# Shaping an antibody interface against the toxin YoeB

How do you cover a greasy patch when its rim is charged? On the bacterial toxin YoeB, our site combines hydrophobic strands, scattered carboxylates and a loop that exposes a lysine and bare backbone. Burying the hydrophobic surface pays, but polar groups that lose their water need new partners.

Here is the target: MQTKIIQWDFDAWEDYLYWQTQDKKMLKKINQLVKDISRNPFEGIGKPEPLKGNLTGFWSRRIDGEHRLVYAVEDDKVLIFSCKGHYDD

And here is our starting antibody Fv: VH: EVQLVQSGAEVKKPGESLKISCKGSGYTGRFYVIGWVRQMPGKGLEWMGYIVINYSYPRYSEKFKVQVTISADKSISTAYLQWSSLKASDTAMYYCARAIHDKENNSYIWVWGQGTLVTVSS VL: DIVMTQTPLSLSVTPGQPASISCRSSQSLLHSNGDYLVHWYLQKPGQSPQLLIYEVSNRYSGVPDRFSGSGSGTDFTLKISRVEAEDVGVYYCMQLLQLPLTFGQGTKVEIK

Here is the predicted structure of the unmutated complex.
């Protein structure tokens, strides 16, 4: 499945801009994850994991030990909701 | 303390529109989720969908996807369930529910609102 | 959709006697993190559902220890060691593994 649209929530975009000024290695990792998600939404790098409980229907990939990329997939669109912090916070 | 307060009971006629509400309190994180559950008279519980309030991002059970609209107002932590044209078969109790993180047990649990009774009759 | 099947659909129990409710899912409810995502709720007459047991066997705060849950895979059980008058209502299992979230049909518990 190949996605045609990547949609960023404004909060996720603020996270992205934060990394652009604070840690470009994190930004590079996020770019790699988003690219991989667009080709393979449910498998690949960053230990893709379906979320549970209140977040059933969402997925995550590890940016590092602390930070997660949280997203959902609809038809041919990937929606990015967060790329800083952990979804349990 | 987490609380969910739903709008009051409604009596409607077929063809009318309706928007009922569920106001949450106590938690304001990015992934603040309110779900909707229908219970038809004398029947069991049916999950209709949920919404992530902060993102106004709804997910629907396929059964309800075209029957209702789930929406939110982030500024007042409120989720809505809305019909554009009610049918008699929409007569039911409608519950909202919110998943919260129970940090002591490191688990997610659902707390429920008091319910909104919707009666649709000619 | 994951189908949750409860048995029995109704129970009539003498006070002080045990009760057992089974919930079977159409597929495994095991999440990749090792947890089984099944909750049990009680809906007392005229009330909204209330959580009893989360993630198979964990009693929610304030739930009496006469309630216990067990199971794995596709088979889950709620037990009440000694049924009391306040336990009357409809019991539901719920899976939270995948959308749509689904409930069992409910088990009505009554006192003889």
């Amino acid at each position: 499945m190949q996605t045609k649209i990547i949609q960023w929530d404004f909060d996720a975009w603020e996270d992205y801009l934060y990394w652009q000024t604070q840690d470009k290695k994190m930004l590079k990792k996020i770019n790699q994850l988003v690219k991989d998600i667009s080709r393979n939404p449910f498998e690949g790098i960053g230990k893709p994991e379906p979320l549970k409980g209140n977040l059933t229907g969402f997925w995550s990939r590890r940016i590092d030990g602390e930070h997660r990329l949280v997203y959902a997939v609809e038809d041919d669109k990937v929606l990015i909701f967060s790329c800083k912090g952990h979804y349990d916070d | 303390e987490v609380q969910l307060v739903q709008s009051g009971a409604e009596v409607k006629k077929p063809g009318e529109s309706l928007k009922i509400s569920c106001k949450g309190s106590g938690y304001t994180g990015r992934f603040y989720v309110i779900g909707w559950v229908r219970q038809m008279p004398g029947k069991g519980l049916e999950w209709m969908g949920y919404i992530v309030i902060n993102y106004s991002y709804p997910r629907y059970s396929e059964k309800f996807k075209v029957q209702v609209t789930i929406s939110a107002d982030k500024s007042i932590s409120t989720a809505y369930l809305q019909w554009s044209s009610l049918k008699a078969s929409d007569t039911a109790m409608y519950y909202c529910a919110r998943a919260i993180h129970d940090k002591e047990n490191n688990s997610y649990i659902w707390v429920w609102g008091q319910g909104t009774l919707v009666t649709v009759s000619s | 959709d994951i189908v949750m099947t409860q048995t029995p659909l109704s129970l009539s129990v003498t006070p002080g006697q045990p009760a057992s409710i089974s919930c079977r899912s159409s597929q495994s409810l095991l999440h990749s993190n090792g947890d089984y995502l099944v909750h049990w709720y009680l809906q007392k007459p005229g009330q909204s559902p209330q959580l009893l047991i989360y993630e198979v066997s964990n009693r929610y705060s304030g739930v009496p220890d006469r309630f216990s849950g067990s199971g794995s895979g596709t088979d889950f059980t709620l037990k009440i060691s000694r049924v009391e008058a306040e336990d009357v209502g409809v019991y539901y299992c719920m899976q939270l593994l995948q959308l749509p979230l689904t409930f069992g049909q409910g088990t009505k518990v009554e006192i003889k």

Numbering runs sequentially along each chain, without an antibody numbering scheme. Every structure and change in binding we discuss is predicted, and none is measured. Each mutant is built on and compared with the reference, the best design so far.

## Mutant 1

We begin with heavy-chain Tyr55Lys and Arg59Lys, and the modelled interface is essentially unchanged. Lys55 forms salt bridges with target Asp9 and Asp11, while Lys59 loses arginine's hydrogen bond to the target Gly57 backbone. Gain and loss may cancel. We keep the starting design.

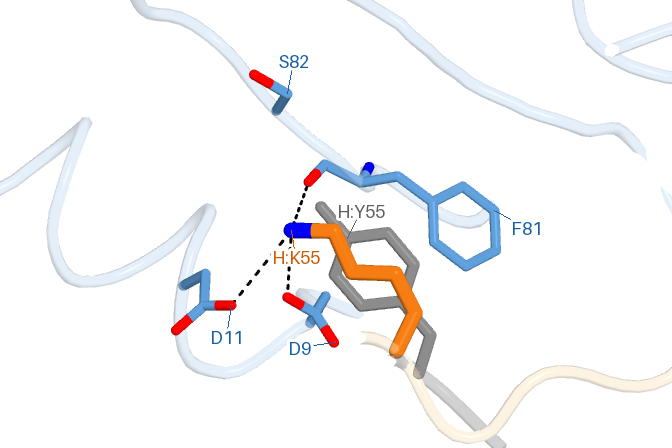
Heavy-chain Tyr55Lys, with the old side chain gray, the new one orange, and target Asp9, Asp11, Phe81 and Ser82 blue. Dashes in these pictures mark polar contacts in a single prediction; only those that persist from model to model count as bonds in the text.

## Mutant 2

With heavy-chain Tyr57Ile and His101Ala plus light-chain Asp35Lys, the modelled interface deteriorates sharply. No reliable pose emerges, so we know only what is at stake. In the reference, Tyr57 covers hydrophobic target residues and hydrogen-bonds to Glu74, His101 meets target Asp88, and Asp35 pairs with target Lys52. Reversing that last charge plausibly creates repulsion.

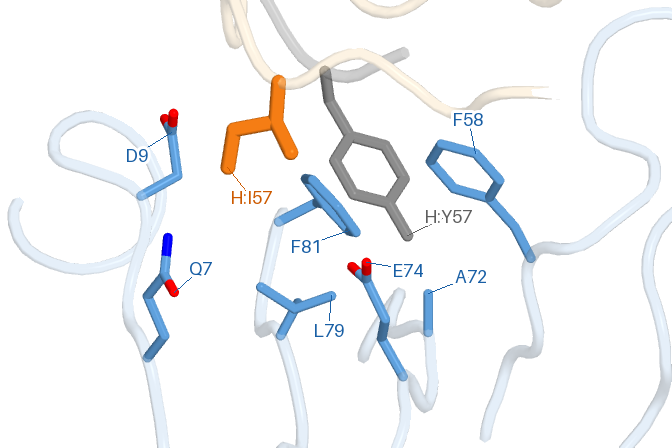
Heavy-chain Tyr57Ile beside target Phe58, Glu74, Leu79 and Phe81.

## Mutant 3

Heavy-chain Asn54Arg leaves the modelled interface about level. A hydrogen bond to target Asp11 becomes a salt bridge, whose attraction may be offset by the cost of desolvating and ordering arginine. The reference stands.

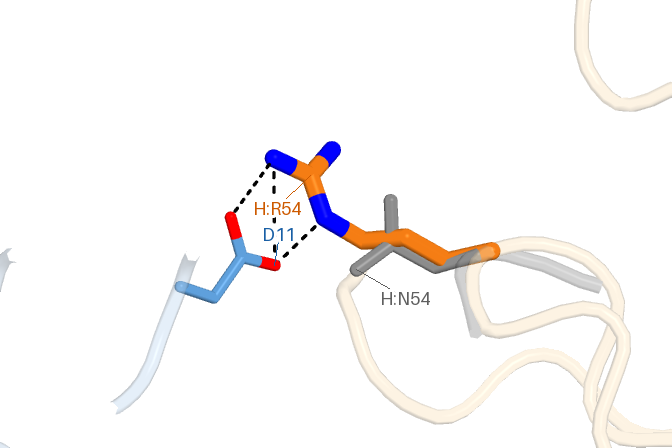
Heavy-chain Asn54Arg with target Asp11.

## Mutant 4

Next comes light-chain Ser32Thr, and the modelled interface holds steady. Serine only grazes target Glu49 and Pro50, whereas threonine, a methyl group larger, rests against Pro50. That is not enough to replace the reference.

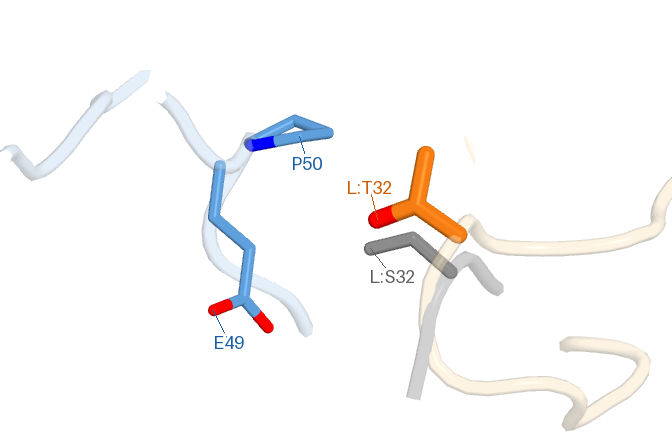
Light-chain Ser32Thr near target Glu49 and Pro50.

## Mutant 5

Combine heavy-chain His101Leu with light-chain His31Phe and Ser32Asp, and the modelled interface deteriorates. Leu101 still meets target Asp88. Phe31 lies along the target loop but cannot make histidine's hydrogen bond to the Pro50 backbone, and Asp32 brings negative charge near target Glu49. Either could contribute.

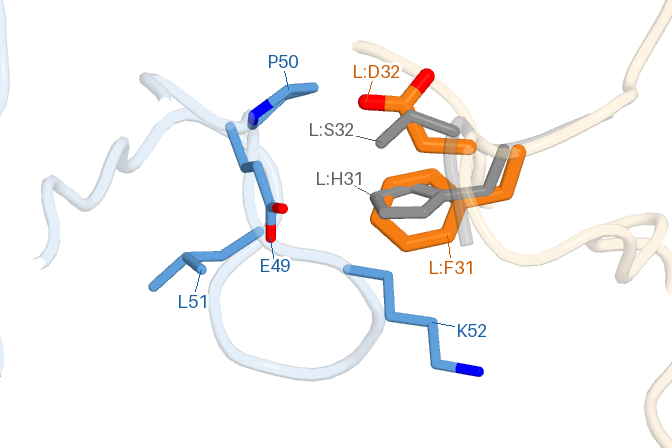
Light-chain His31Phe and Ser32Asp with target Glu49 through Lys52.

## Mutant 6

Under heavy-chain Tyr55Arg and light-chain Leu99Thr, the modelled interface deteriorates. Arg55 gains salt bridges to target Asp9 and Asp11, but Thr99 loosens its contact with target Thr56 and Gly57. Heavy-chain Arg30 also loses its salt bridge to target Asp15. New charge pairs evidently guarantee nothing.

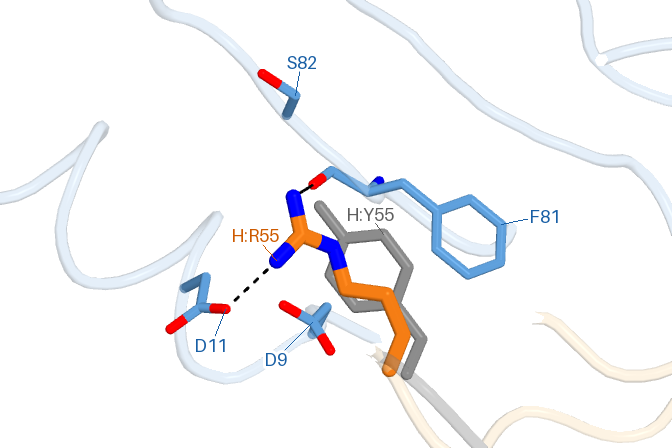
Heavy-chain Tyr55Arg among target Asp9, Asp11 and Phe81.

## Mutant 7

Now take heavy-chain Tyr55Ala with light-chain Ser32Thr and Leu96Val: the modelled interface improves, and all three enter the reference. Ala55 still touches target Phe81, giving up tyrosine's backbone hydrogen bond there and its contacts with Asp9 and Asp11. Thr32 meets target Pro50, and Val96 leaves target Gly53 while keeping its backbone bond to Thr56. These contacts do not explain the gain, and Ser32Thr alone makes little difference.

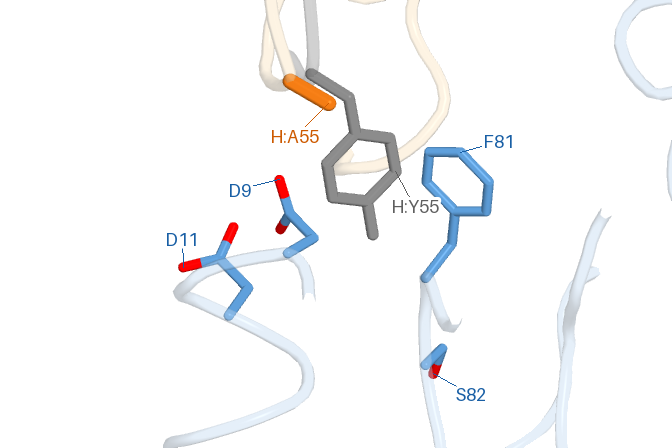
Heavy-chain Tyr55Ala among target Asp9, Asp11 and Phe81.

## Mutant 8

With heavy-chain Arg30Ile and light-chain Leu37Ile and Val96Ile, the modelled interface deteriorates severely, leaving no trustworthy pose. In the reference, Arg30 pairs with target Asp15 and hydrogen-bonds to Ser82, and isoleucine can do neither. The light-chain changes, beside target Lys52 and Thr56, may share the blame.

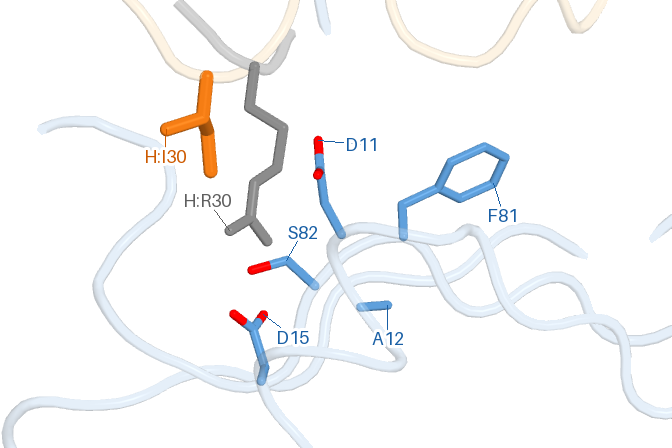
Heavy-chain Arg30Ile, laid onto the earlier design's pose, with target Asp11, Asp15 and Ser82.

## Mutant 9

Heavy-chain Arg59His comes alone, and the modelled interface deteriorates. In this reference, arginine reaches both the target Gly57 backbone and the Glu74 carboxylate. Histidine, shorter and mostly neutral, merely brushes Glu74, so reach and charge probably matter.

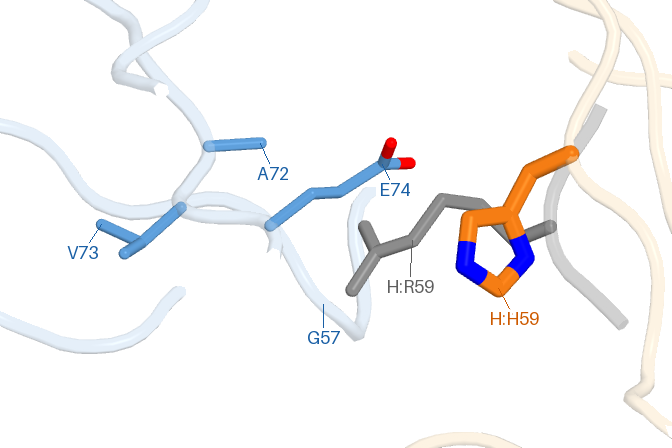
Heavy-chain Arg59His near target Gly57 and Glu74.

## Mutant 10

Pair heavy-chain Arg30Lys with Ala55His, and the modelled interface deteriorates. Lys30 hydrogen-bonds to target Ser82 and the Lys84 backbone but loses Asp15, while His55 adds a hydrogen bond to target Asp9. Positive charge alone may not substitute for arginine's geometry, though the larger residue at 55 could also cost something.

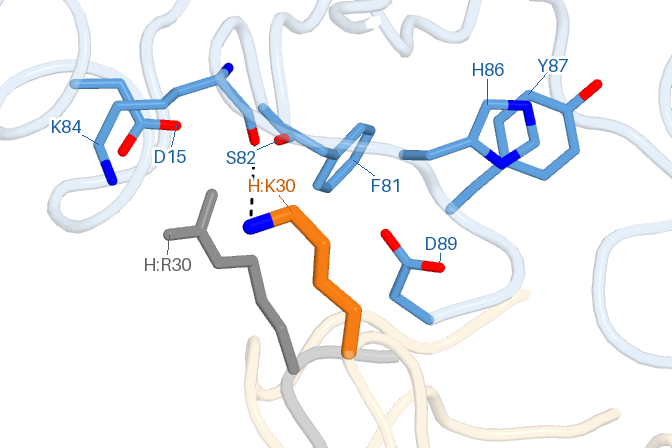
Heavy-chain Arg30Lys with target Asp15, Ser82 and Lys84.

## Mutant 11

Here the heavy chain carries Asn54Val, Tyr57Phe and Arg59Tyr, and the modelled interface deteriorates greatly. Val54 and Tyr59 make no lasting contact, forfeiting bonds to target Asp11, Gly57 and Glu74. Phe57 sits against target Phe58 and Leu79 but lacks the hydroxyl for Glu74. The combined polar loss is the likely cause.

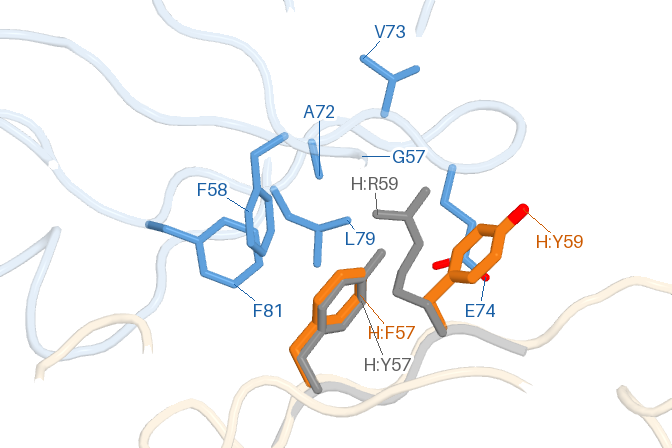
Heavy-chain Tyr57Phe and Arg59Tyr with target Gly57, Phe58, Glu74 and Leu79.

## Mutant 12

Heavy-chain Val33Leu joins light-chain Thr32Met and Asn33Tyr, and the modelled interface deteriorates markedly. Leu33 still meets target Asn54, and both light-chain residues gain contact with target Glu49. Elsewhere, heavy-chain hydrogen bonds to target Asp11, Thr56 and Gly57 disappear. Perhaps the added bulk shifts the whole antibody.

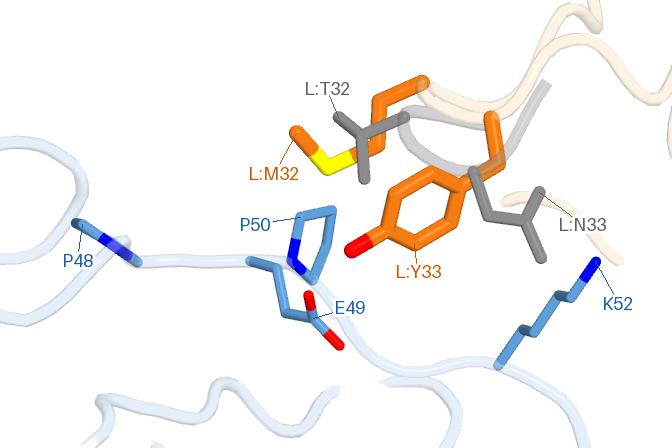
Light-chain Thr32Met and Asn33Tyr beside target Glu49, Pro50 and Lys52.

## Mutant 13

With heavy-chain Arg30Gly plus light-chain Leu37Asn and Gln98Thr, the modelled interface deteriorates steeply. Gly30 keeps none of arginine's contacts, Asn37 scarcely reaches target Lys52, and position 98 stays peripheral. A new salt bridge between heavy-chain Lys74 and target Asp11 apparently cannot compensate.

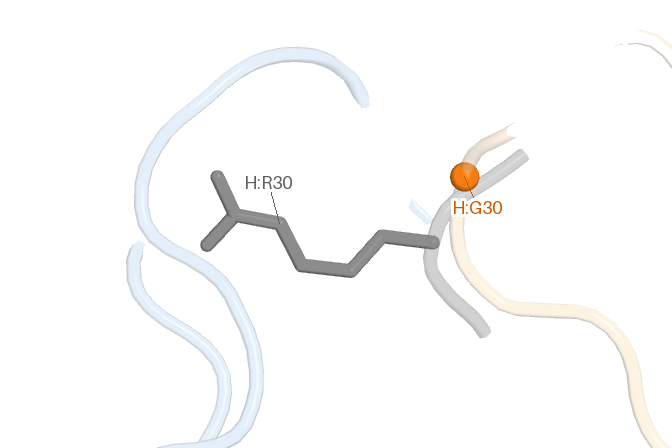
Heavy-chain Arg30Gly, with the old binder laid onto the new pose and no target residue close enough to draw.

## Mutant 14

Make heavy-chain Tyr57Val by itself, and the modelled interface deteriorates. Valine retains contact with target Phe81 but loses Leu79 and the hydrogen bond to Glu74. Tyrosine seems suited to this boundary, offering a ring to the hydrophobic patch and a hydroxyl to its rim.

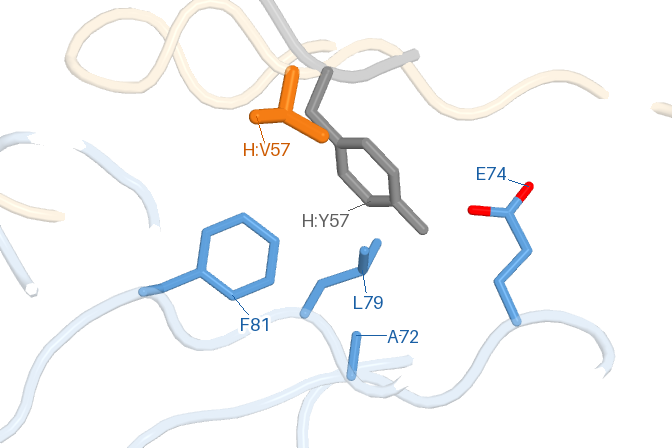
Heavy-chain Tyr57Val beside target Glu74, Leu79 and Phe81.

## Mutant 15

For heavy-chain Tyr108Asn with light-chain Asn33Tyr and Val96Pro, the modelled interface deteriorates sharply. Tyr108 spans target Lys52 to Asn54 and hydrogen-bonds to Asp88, whereas asparagine touches only Gly53. Tyr33 gains hydrogen bonds to target Glu49 and Tyr87, and Pro96 preserves the bond to target Thr56. Uncovering the loop is one plausible cost.

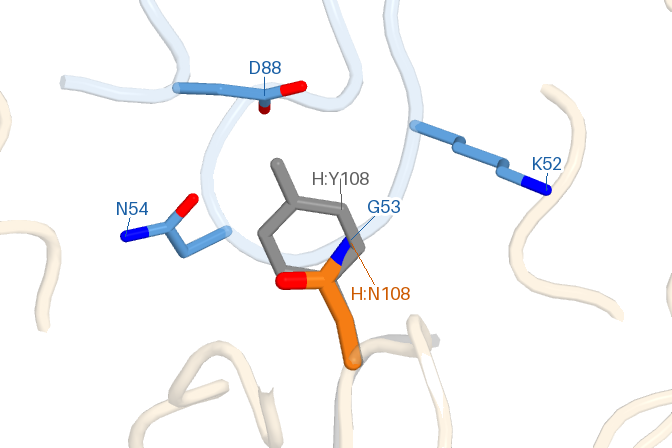
Heavy-chain Tyr108Asn with target Lys52, Gly53, Asn54 and Asp88.

## Mutant 16

Heavy-chain Arg30Val comes with light-chain Thr32Met, and the modelled interface deteriorates heavily. Met32 maintains contact with target Pro50, while Val30 loses the bonds to target Asp15 and Ser82. Suspicion falls on the missing arginine, although its effect is not isolated.

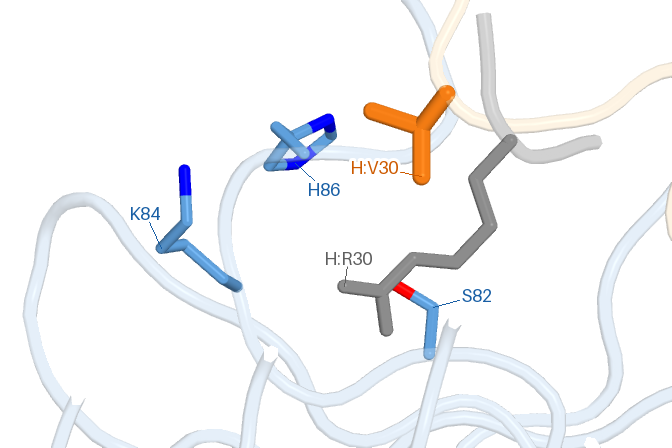
Heavy-chain Arg30Val, with the old binder laid onto the new pose, near target Ser82, Lys84 and His86.

## Mutant 17

With heavy-chain Val33Thr and light-chain Asn33Ser, the modelled interface improves, and both pass into the reference. Where valine simply rests against target Asn54, the similarly shaped threonine hydrogen-bonds to its backbone. Serine turns a glancing contact with target Lys52 into a hydrogen bond. Small hydroxyl groups appear to suit this loop, but we cannot divide the credit.

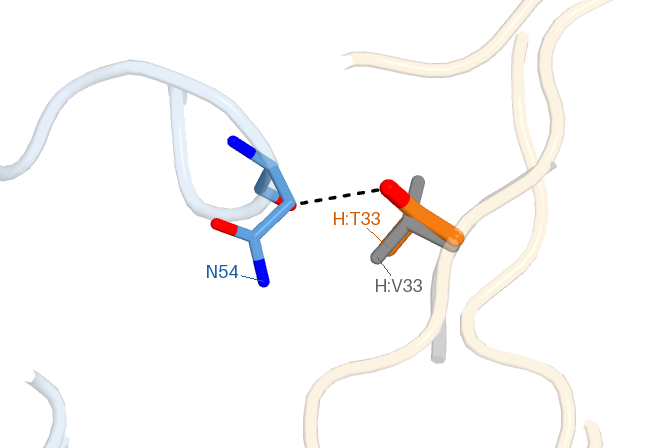
Heavy-chain Val33Thr beside target Asn54.

## Mutant 18

Introduce heavy-chain Tyr32Asp, and the modelled interface improves, making this the reference. Tyrosine has no stable target contact, and aspartate only skims target Asn54. The gain belongs to this mutation, but direct contacts do not explain it.

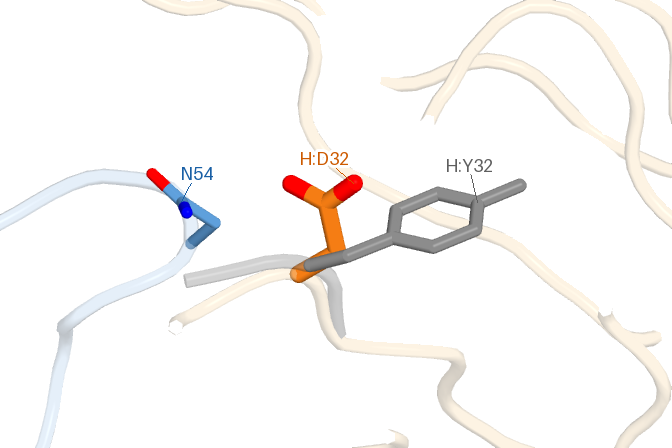
Heavy-chain Tyr32Asp near target Asn54.

## What YoeB asks of a binder

The best design carries heavy-chain Tyr32Asp, Val33Thr and Tyr55Ala with light-chain Ser32Thr, Asn33Ser and Leu96Val. Its modelled interface is far better than the starting one and is predicted with confidence.

Its sequence is: VH: EVQLVQSGAEVKKPGESLKISCKGSGYTGRFDTIGWVRQMPGKGLEWMGYIVINASYPRYSEKFKVQVTISADKSISTAYLQWSSLKASDTAMYYCARAIHDKENNSYIWVWGQGTLVTVSS VL: DIVMTQTPLSLSVTPGQPASISCRSSQSLLHTSGDYLVHWYLQKPGQSPQLLIYEVSNRYSGVPDRFSGSGSGTDFTLKISRVEAEDVGVYYCMQVLQLPLTFGQGTKVEIK

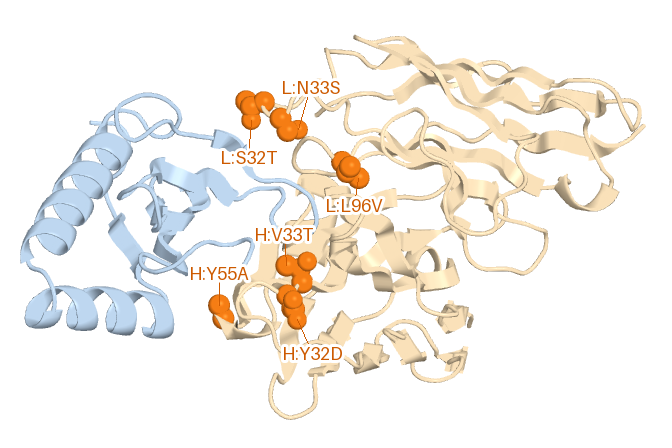
The final complex, with the target pale blue, the binder pale orange and side chains that differ from the start as orange spheres.

Around the hydrophobic patch, the predictions favor keeping heavy-chain Arg30 for target Asp15, heavy-chain Tyr57 for target Glu74, Leu79 and Phe81, and heavy-chain Arg59 for the target Gly57 backbone. Single mutations support the latter two, while Arg30 changes only in combinations. Heavy-chain Phe31 covers the patch itself but is never varied.

Along the target loop, the favored design retains heavy-chain Tyr108 and light-chain Leu37 and Leu99 for packing, light-chain His31 for a backbone hydrogen bond, and light-chain Asp35 opposite target Lys52. It adds small hydroxyl side chains at position 33 of both chains, with alanine at heavy-chain 55 and aspartate at heavy-chain 32.

The predictions discourage stripping away the polar anchors, crowding the loop with bulky residues, or counting on extra salt bridges to target Asp9 and Asp11. They favor a binder that keeps its arginine and aromatic anchors and fits small side chains around them.